The target is an ArsR family transcriptional regulator from Lactobacillaceae.

Target sequence: MKMTTNDVHTTAASDSDIPDDEGLRDILEVFKTMSDPTRMRIILAIAKGPITVNELAAMLDLGQSTVSHQLRILKQTRLVVGDRSGKQIYYHLVDDHVLEIYELTKAHIEEKQHGQ

Starting binder sequence: SREAKQELISILEGALDFFDTVSGQPQAQEIFDDINLVIFDTENGDDDDEEIDLDDVRELIRLMEEYARDNPADRAKVDKIIRKLEDFVEENQ

In silico complex, binder last:
């Protein structure tokens, strides 16, 4: 498959590096989904290991139906995956990148606060 | 069909909301968990042409009928859910 004109540019700020609205859609959906305190707490709890709706609800002091609804949103945006084992569904993060987004943001915020 | 799956999930999400309010009872917690399994299986169907497993929906109806019989104070709310599921089964068999 033939490469495009992007191969000609050597600097980071070329026009070909800035996607249009369609190229940003899926990326923005991830940030939009993560921009909710309840969904972030669920992501962070799941990052500690596979967990069920009932366990998440107890850990976060939330209603089970609330957790179930939020998990479906997270699953639809491919941030979490459920695995059925018998009559239980165990949720985990799709991959390490989900937690890495949080950790990078946290590192940025902490760097500004400590100014050191 | 995709439309039928979305309709079923919408009904079952409403059922989750109700059964969560009574999930301190083991019978209600079991129904809550079973509803989640049906939603999970419906979303994870491998083939868009694959039919919904209506036997799973019929089993939920049976369990909800038993719950309503054992818990008369909740009967009106549970019967509304049962009626929606019965209508869904009738429309999709």
């Amino acid at each position: 498959m033939k490469m495009t004109t992007n191969d000609v540019h050597t600097t980071a700020a070329s026009d070909s590096d800035i996607p249009d609205d369609e190229g940003l859609r899926d990326i923005l959906e991830v940030f939009k989904t993560m921009s909710d305190p309840t969904r972030m707490r669920i992501i962070l709890a799941i990052a500690k290991g596979p967990i069920t709706v009932n366990e998440l609800a107890a850990m976060l002091d939330l209603g089970q139906s609330t957790v179930s609804h939020q998990l479906r949103i997270l699953k639809q945006t491919r941030l979490v995956v459920g695995d059925r084992s018998g009559k239980q569904i165990y949720y985990h993060l799709v991959d390490d990148h989900v937690l890495e987004i949080y950790e990078l943001t946290k590192a940025h915020i902490e760097e500004k606060q400590h100014g050191q | 069909s995709r439309e039928a799956k979305q309709e079923l999930i919408s009904i079952l999400e409403g059922a989750l909301d109700f059964f969560d309010t009574v999930s301190g009872q083991p019978q209600a917690q079991e129904i809550f968990d079973d509803i989640n399994l049906v939603i999970f299986d419906t979303e994870n169907g491998d083939d868009d042409d694959e039919e919904i497993d209506l036997d799973d929906v019929r089993e939920l109806i049976r369990l909800m009928e038993e719950y309503a019989r054992d818990n008369p104070a909740d009967r009106a709310k549970v019967d509304k859910i049962i009626r929606k599921l019965e209508d869904f089964v009738e429309e999709n068999q």

Every structure and outcome here reflects how a prediction model sees the interface, and none is a laboratory measurement.

## Variant 1: E13L and F40L

Leucine replaces E13 in the binder's first helix and F40 in its second. The modelled interaction gets far weaker, and no reliable pose emerges. In the starting design, E13 lies against target H69 and R72 and forms a salt bridge with R72, while F40 covers target G82, R84 and I89. Leucine offers neither the charge nor the broad ring, and either loss could matter.

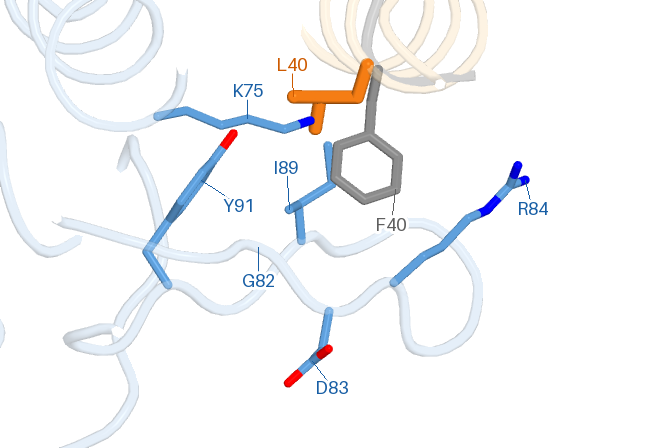
F40L laid onto the earlier pose near target G82, R84 and I89, with the old side chain gray, the new one orange and target residues blue. Here and below, any dashes link polar atoms that lie close in one sampled model; the text follows the consensus of the predictions, so the two can differ.

## Variant 2: D20I and L37W

With D20I in the first helix and L37W in the second, computed binding goes down sharply. The binder's placement becomes uncertain. D20 ordinarily hydrogen-bonds to the backbone of target Q64 and S65 and to the S65 side chain, which isoleucine cannot do. L37 rests on target R84, K87 and I89, where tryptophan may be too bulky.

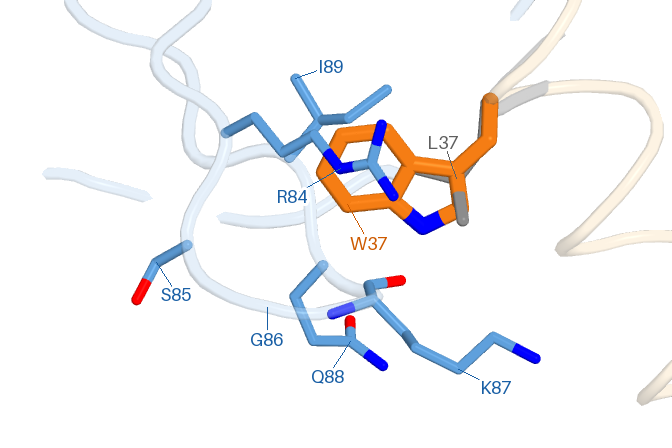
L37W laid onto the earlier pose, beside target R84, K87 and I89.

## Variant 3: L16K and D34E

This variant pairs L16K in the first helix with D34E in the second, and scores far below the starting design. It has no dependable pose. L16 only grazes target S65, S68 and H69, whereas D34 forms a salt bridge with target K87. Glutamate preserves that charge, so suspicion falls on the lysine, which may be unwelcome near the target's basic residues.

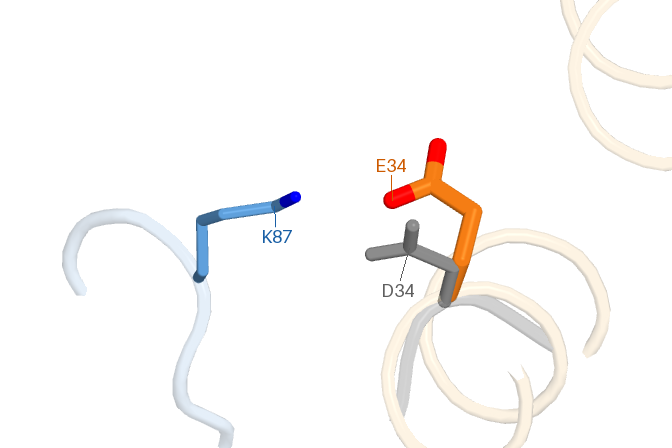
D34E laid onto the earlier pose, with target K87.

## Variant 4: E13K and E43R

Two binder glutamates turn basic, one in each of the first two helices. The predicted effect is strongly negative, leaving the docking unresolved. E13 pairs with target R72, and E43 lies against R72 while pairing with target K75. Reversing both charges probably turns attraction to this positive patch into repulsion.

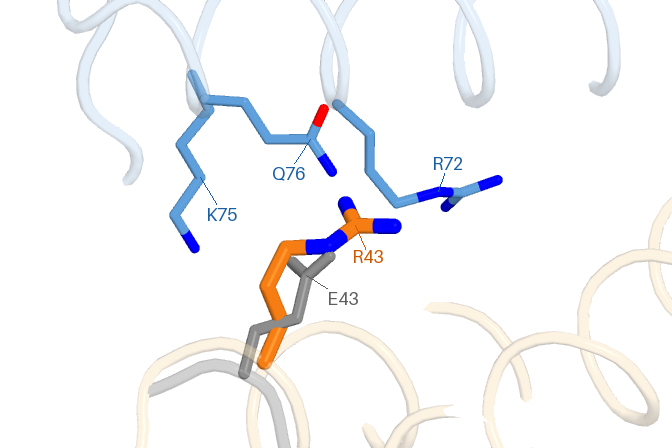
E43R laid onto the earlier pose, near target R72, K75 and Q76.

## Variant 5: L16E and D20K

L16E and D20K fall one turn apart on the first helix. The modelled interface deteriorates severely, with no trustworthy pose to inspect. Lysine cannot accept the hydrogen bonds that D20 receives from target Q64 and S65. These residues begin a target helix, where exposed backbone NH groups typically suit an aspartate. Burying a charge in place of L16 could also contribute.

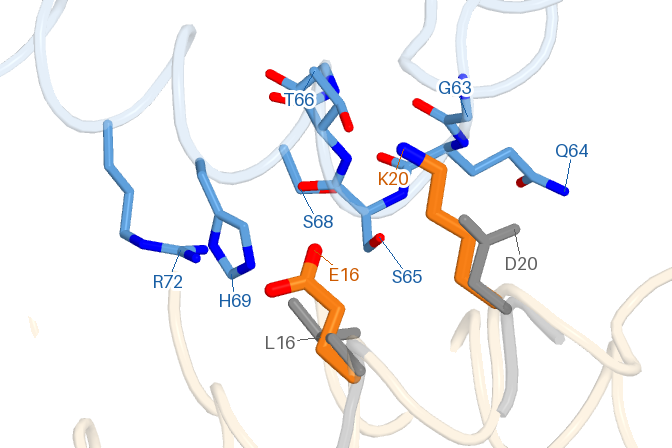
D20K and L16E laid onto the earlier pose, along target Q64, S65, S68 and H69.

## Variant 6: D17R and L37A

The swaps are D17R in the first helix and L37A in the second, and computed binding stays about level. D17's hydrogen bond to target H69 gives way to a glancing contact between arginine and target S65, and binder E13 stops packing against H69. Alanine only skims target R84 and I89. The thinner contacts do not explain the steady result, but suggest that neither original side chain is indispensable. The starting design stays.

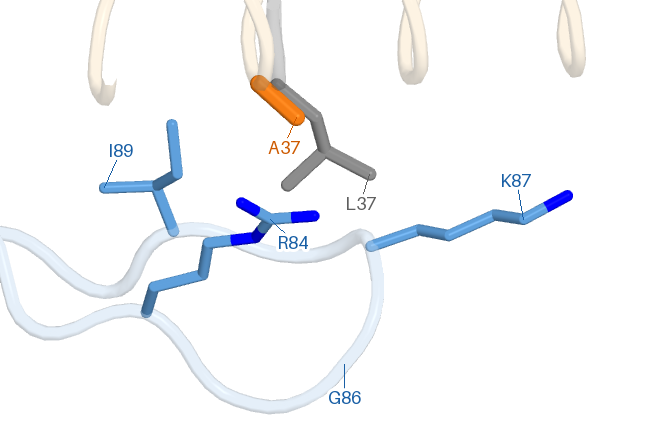
L37A beside target R84, K87 and I89.

## Variant 7: D17N and F32M

Combining D17N in the first helix with F32M in the second makes the modelled interaction weaker. N17 hydrogen-bonds to target S65 instead of H69. Where F32 lay across target Q64 and S65, methionine just reaches Q64, and binder S23 loses its bond to Q64. Binder E13 trades packing for a hydrogen bond to H69, and F40 picks up target K75. The looser hold around Q64 may outweigh these gains.

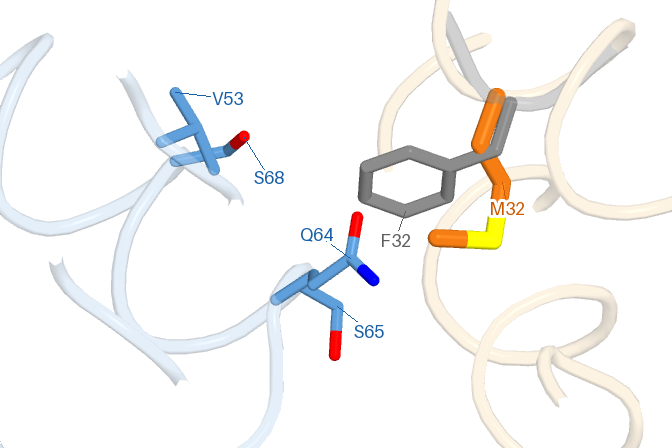
F32M near target V53, Q64, S65 and S68.

## Variant 8: D20L and N36Q

D20L alters the first helix and N36Q the second. The variant scores far below the starting design and finds no convincing pose. Leucine removes D20's hydrogen bonds to target Q64 and S65, and the longer glutamine may disturb N36's bond to target S68. Every D20 replacement has accompanied a steep predicted loss, which points to the aspartate, though each came with another swap.

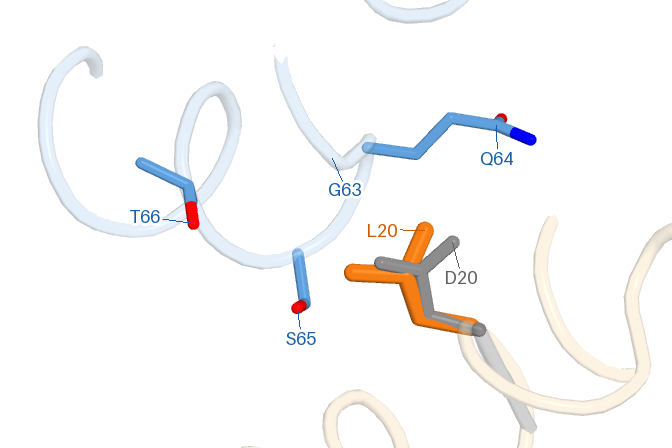
D20L laid onto the earlier pose, by target G63, Q64, S65 and T66.

## Variant 9: D34E and E66Q

D34E in the second helix now comes with E66Q in the third, and computed binding goes up. E34 keeps the salt bridge to target K87, while binder position 66 has no persistent target contact before or after. Extra reach or the removal of a distant charge might help, but the contacts do not show which. D34E is evidently tolerable, adding to the suspicion of L16K in variant 3. Both swaps are carried forward.

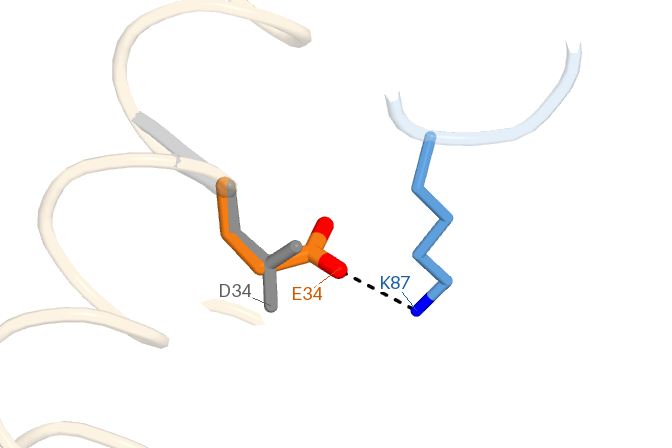
D34E with target K87.

## Variant 10: N36D and D53N

With N36D in the second helix and D53N in a binder loop, the modelled interface improves. D36 hydrogen-bonds to target S68 as asparagine did, and the loop position stays clear of the target. Binder F40 no longer packs against target R84. A carboxylate may be a better partner for the serine hydroxyl on this basic surface, though neither swap is tested alone. This becomes the best design so far.

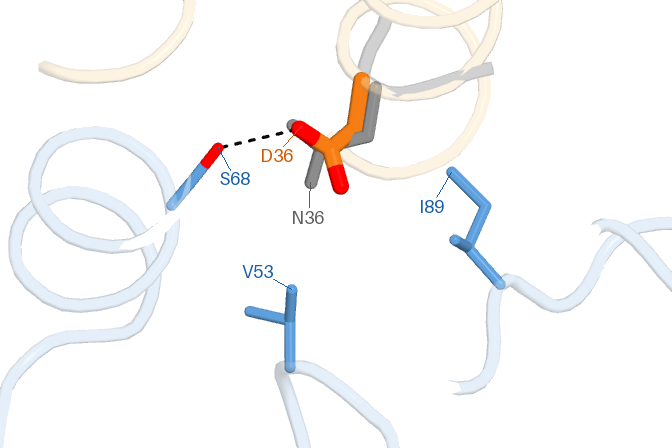
N36D among target V53, S68 and I89.

## Variant 11: D36L and L37F

Neighbouring positions in the second helix receive leucine and phenylalanine, and the predicted effect is negative. L36 packs against target V53 but gives up the hydrogen bond to target S68. F37 retains leucine's contacts with target R84, K87 and I89 and adds Q88. The extra packing apparently fails to repay the lost polar bond, or the ring itself fits poorly.

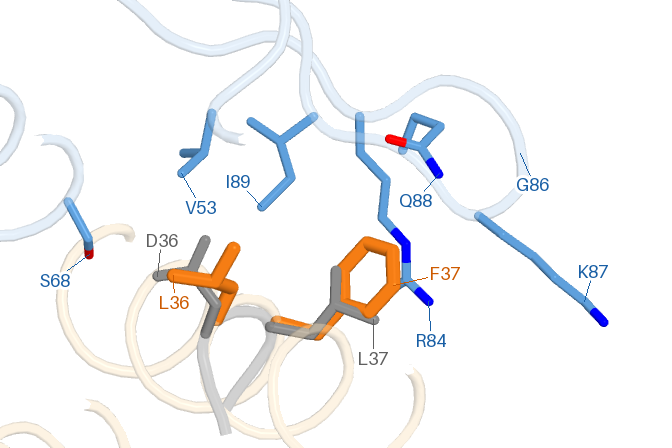
L37F and D36L with target V53, S68, R84, K87, Q88 and I89.

## Variant 12: L16F and D17N

Both swaps sit in the first helix, and computed binding drops steeply. F16 presses on target S68, which leucine only brushed. In the best design so far, D17 hydrogen-bonds to target S65 and H69, but N17 makes only a faint contact with S65. Binder E13 also loses its packing on H69, and S23 its bond to target Q64. Since replacing D17 was tolerated in variant 6, the ring may be nudging the helix out of position, although asparagine could share the cost.

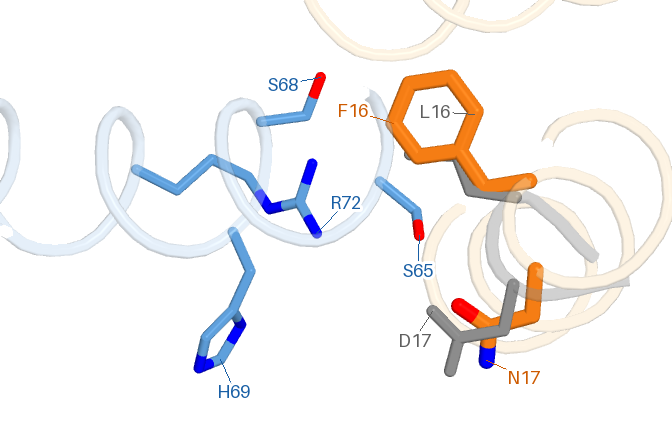
L16F and D17N facing target S65, S68, H69 and R72.

## Variant 13: E13L and F40Q

E13L in the first helix joins F40Q in the second, scoring far below the best design so far. L13 lies against target H69 and R72 but cannot form the salt bridge. Q40 keeps contact with target I89, leaves G82 and hydrogen-bonds to K75 and Y91. Binder N44 gains a bond to K75, while E43 loses its salt bridge there and D17 its bond to target S65. The new hydrogen bonds seem a poor exchange for the charge pairs and the ring.

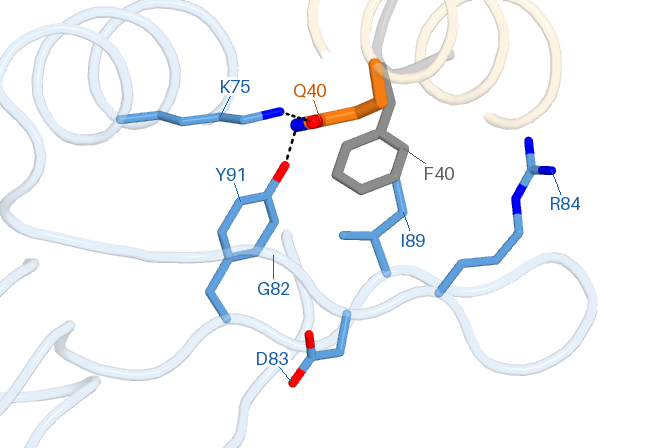
F40Q near target K75, G82, I89 and Y91.

## Variant 14: F32W and F40L

The second helix takes tryptophan at 32 and leucine at 40, and the modelled interaction gets much weaker. W32 packs against target V53, Q64 and S68 and hydrogen-bonds to S65, while L40 keeps phenylalanine's contacts with target G82 and I89. Elsewhere, binder L16's backbone bonds to S65, D20 adds a bond to Q64, and E34 packs against target K87. However, D17 loses its bonds to target S65 and H69, and E13 its packing on H69. The larger ring may displace the first helix, or leucine may fill its site less well.

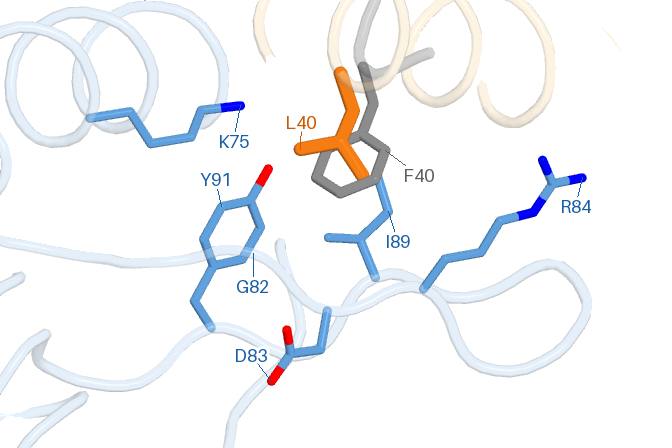
F40L near target G82, R84, I89 and Y91.

## Variant 15: F32S and L37Y

F32S and L37Y, both in the second helix, have a large negative predicted effect. Serine hardly reaches target Q64, and binder S23 loses its bond there, as happened alongside F32M. Tyrosine keeps contact with target R84 and K87 but not I89. Binder L16, Q29 and E34 gain contacts with target S65, N54 and K87 respectively, yet these apparently cannot make up for the lost packing.

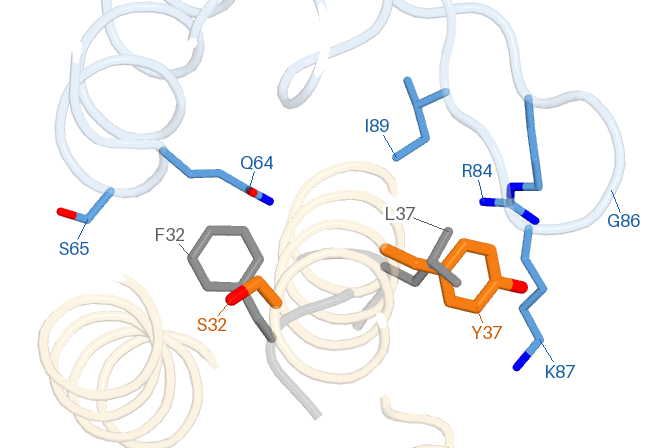
L37Y and F32S with target Q64, S65, R84, K87 and I89.

## Variant 16: I35V and D70E

I35V in the second helix and D70E in the third leave computed binding essentially unchanged. Neither position makes lasting contact with the target before or after, and both swaps preserve the side chain's character, which fits the neutral result. They are not carried forward.

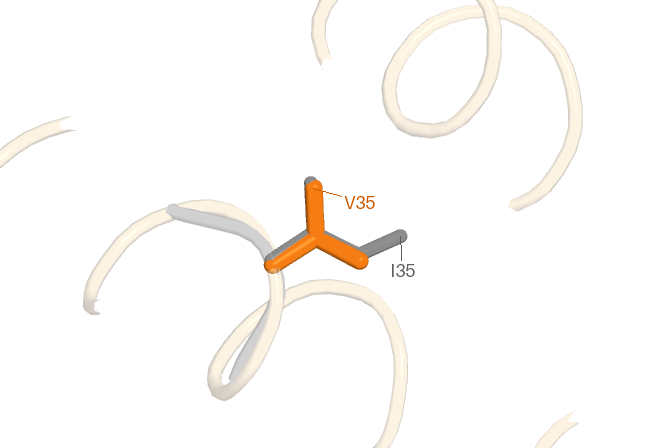
I35V, with no target residue close enough to be drawn.

## Variant 17: E43D and I52V

E43D shortens a side chain in the second helix, and I52V trims one in a loop. The variant scores above the best design so far, and both swaps are kept. E43 lay against target R72 and formed salt bridges with R72 and K75, whereas D43 retains only the bridge to R72. Position 52 remains away from the target. The contacts do not account for the gain.

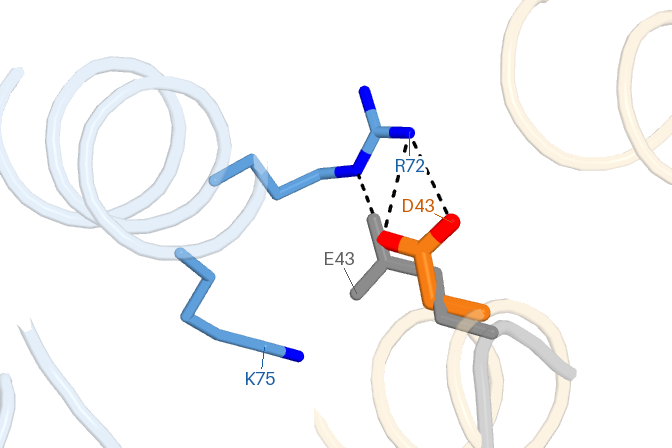
E43D with target R72 and K75.

## What this target wants from a binder

Variant 17 is the best design overall, carrying D34E, N36D, E43D, I52V, D53N and E66Q. Its interface is confidently modelled, and its predicted binding is far stronger than that of the start.

Final binder sequence: SREAKQELISILEGALDFFDTVSGQPQAQEIFDEIDLVIFDTDNGDDDDEEVNLDDVRELIRLMEQYARDNPADRAKVDKIIRKLEDFVEENQ

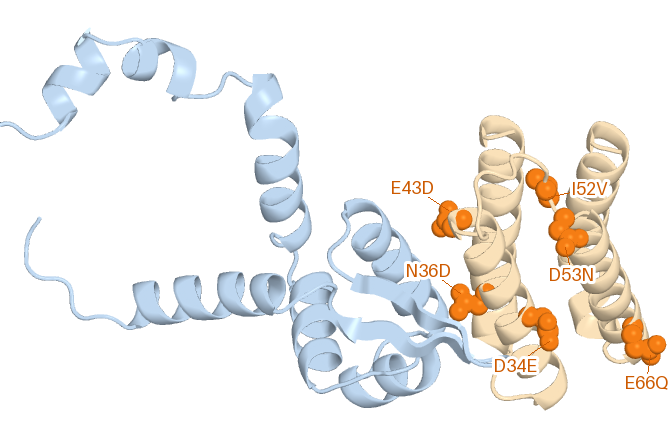
The whole final complex, with the target pale blue, the binder pale orange and side chains that differ from the start as orange spheres.

The predictions favor acidic side chains facing the target's basic ones: binder E13 and D43 at R72, E34 at K87, and D41 at R84. They also favor short hydrogen-bond acceptors along the target helix, with binder D20 at Q64 and S65, D36 at S68, and the apparently more replaceable D17 at S65 and H69. Binder S23 and Q29 add bonds to target Q64, and N44 to K75.

For packing, the predictions favor phenylalanine at binder position 32, over target Q64 and S65, and at 40, over target K75, G82 and I89. Leucine suits positions 16 and 37, and binder I9 rests against target R72.

Since all swaps came in pairs, the cautions for single positions are inferences. The predictions argue against replacing D20 or either phenylalanine, removing the charge at 13, reversing the acids that face R72, making 36 hydrophobic, putting a charge or ring at 16, and putting an aromatic at 37. Extra contacts often accompany weaker predicted binding here, while every predicted gain comes from modest swaps that preserve the main polar pairings.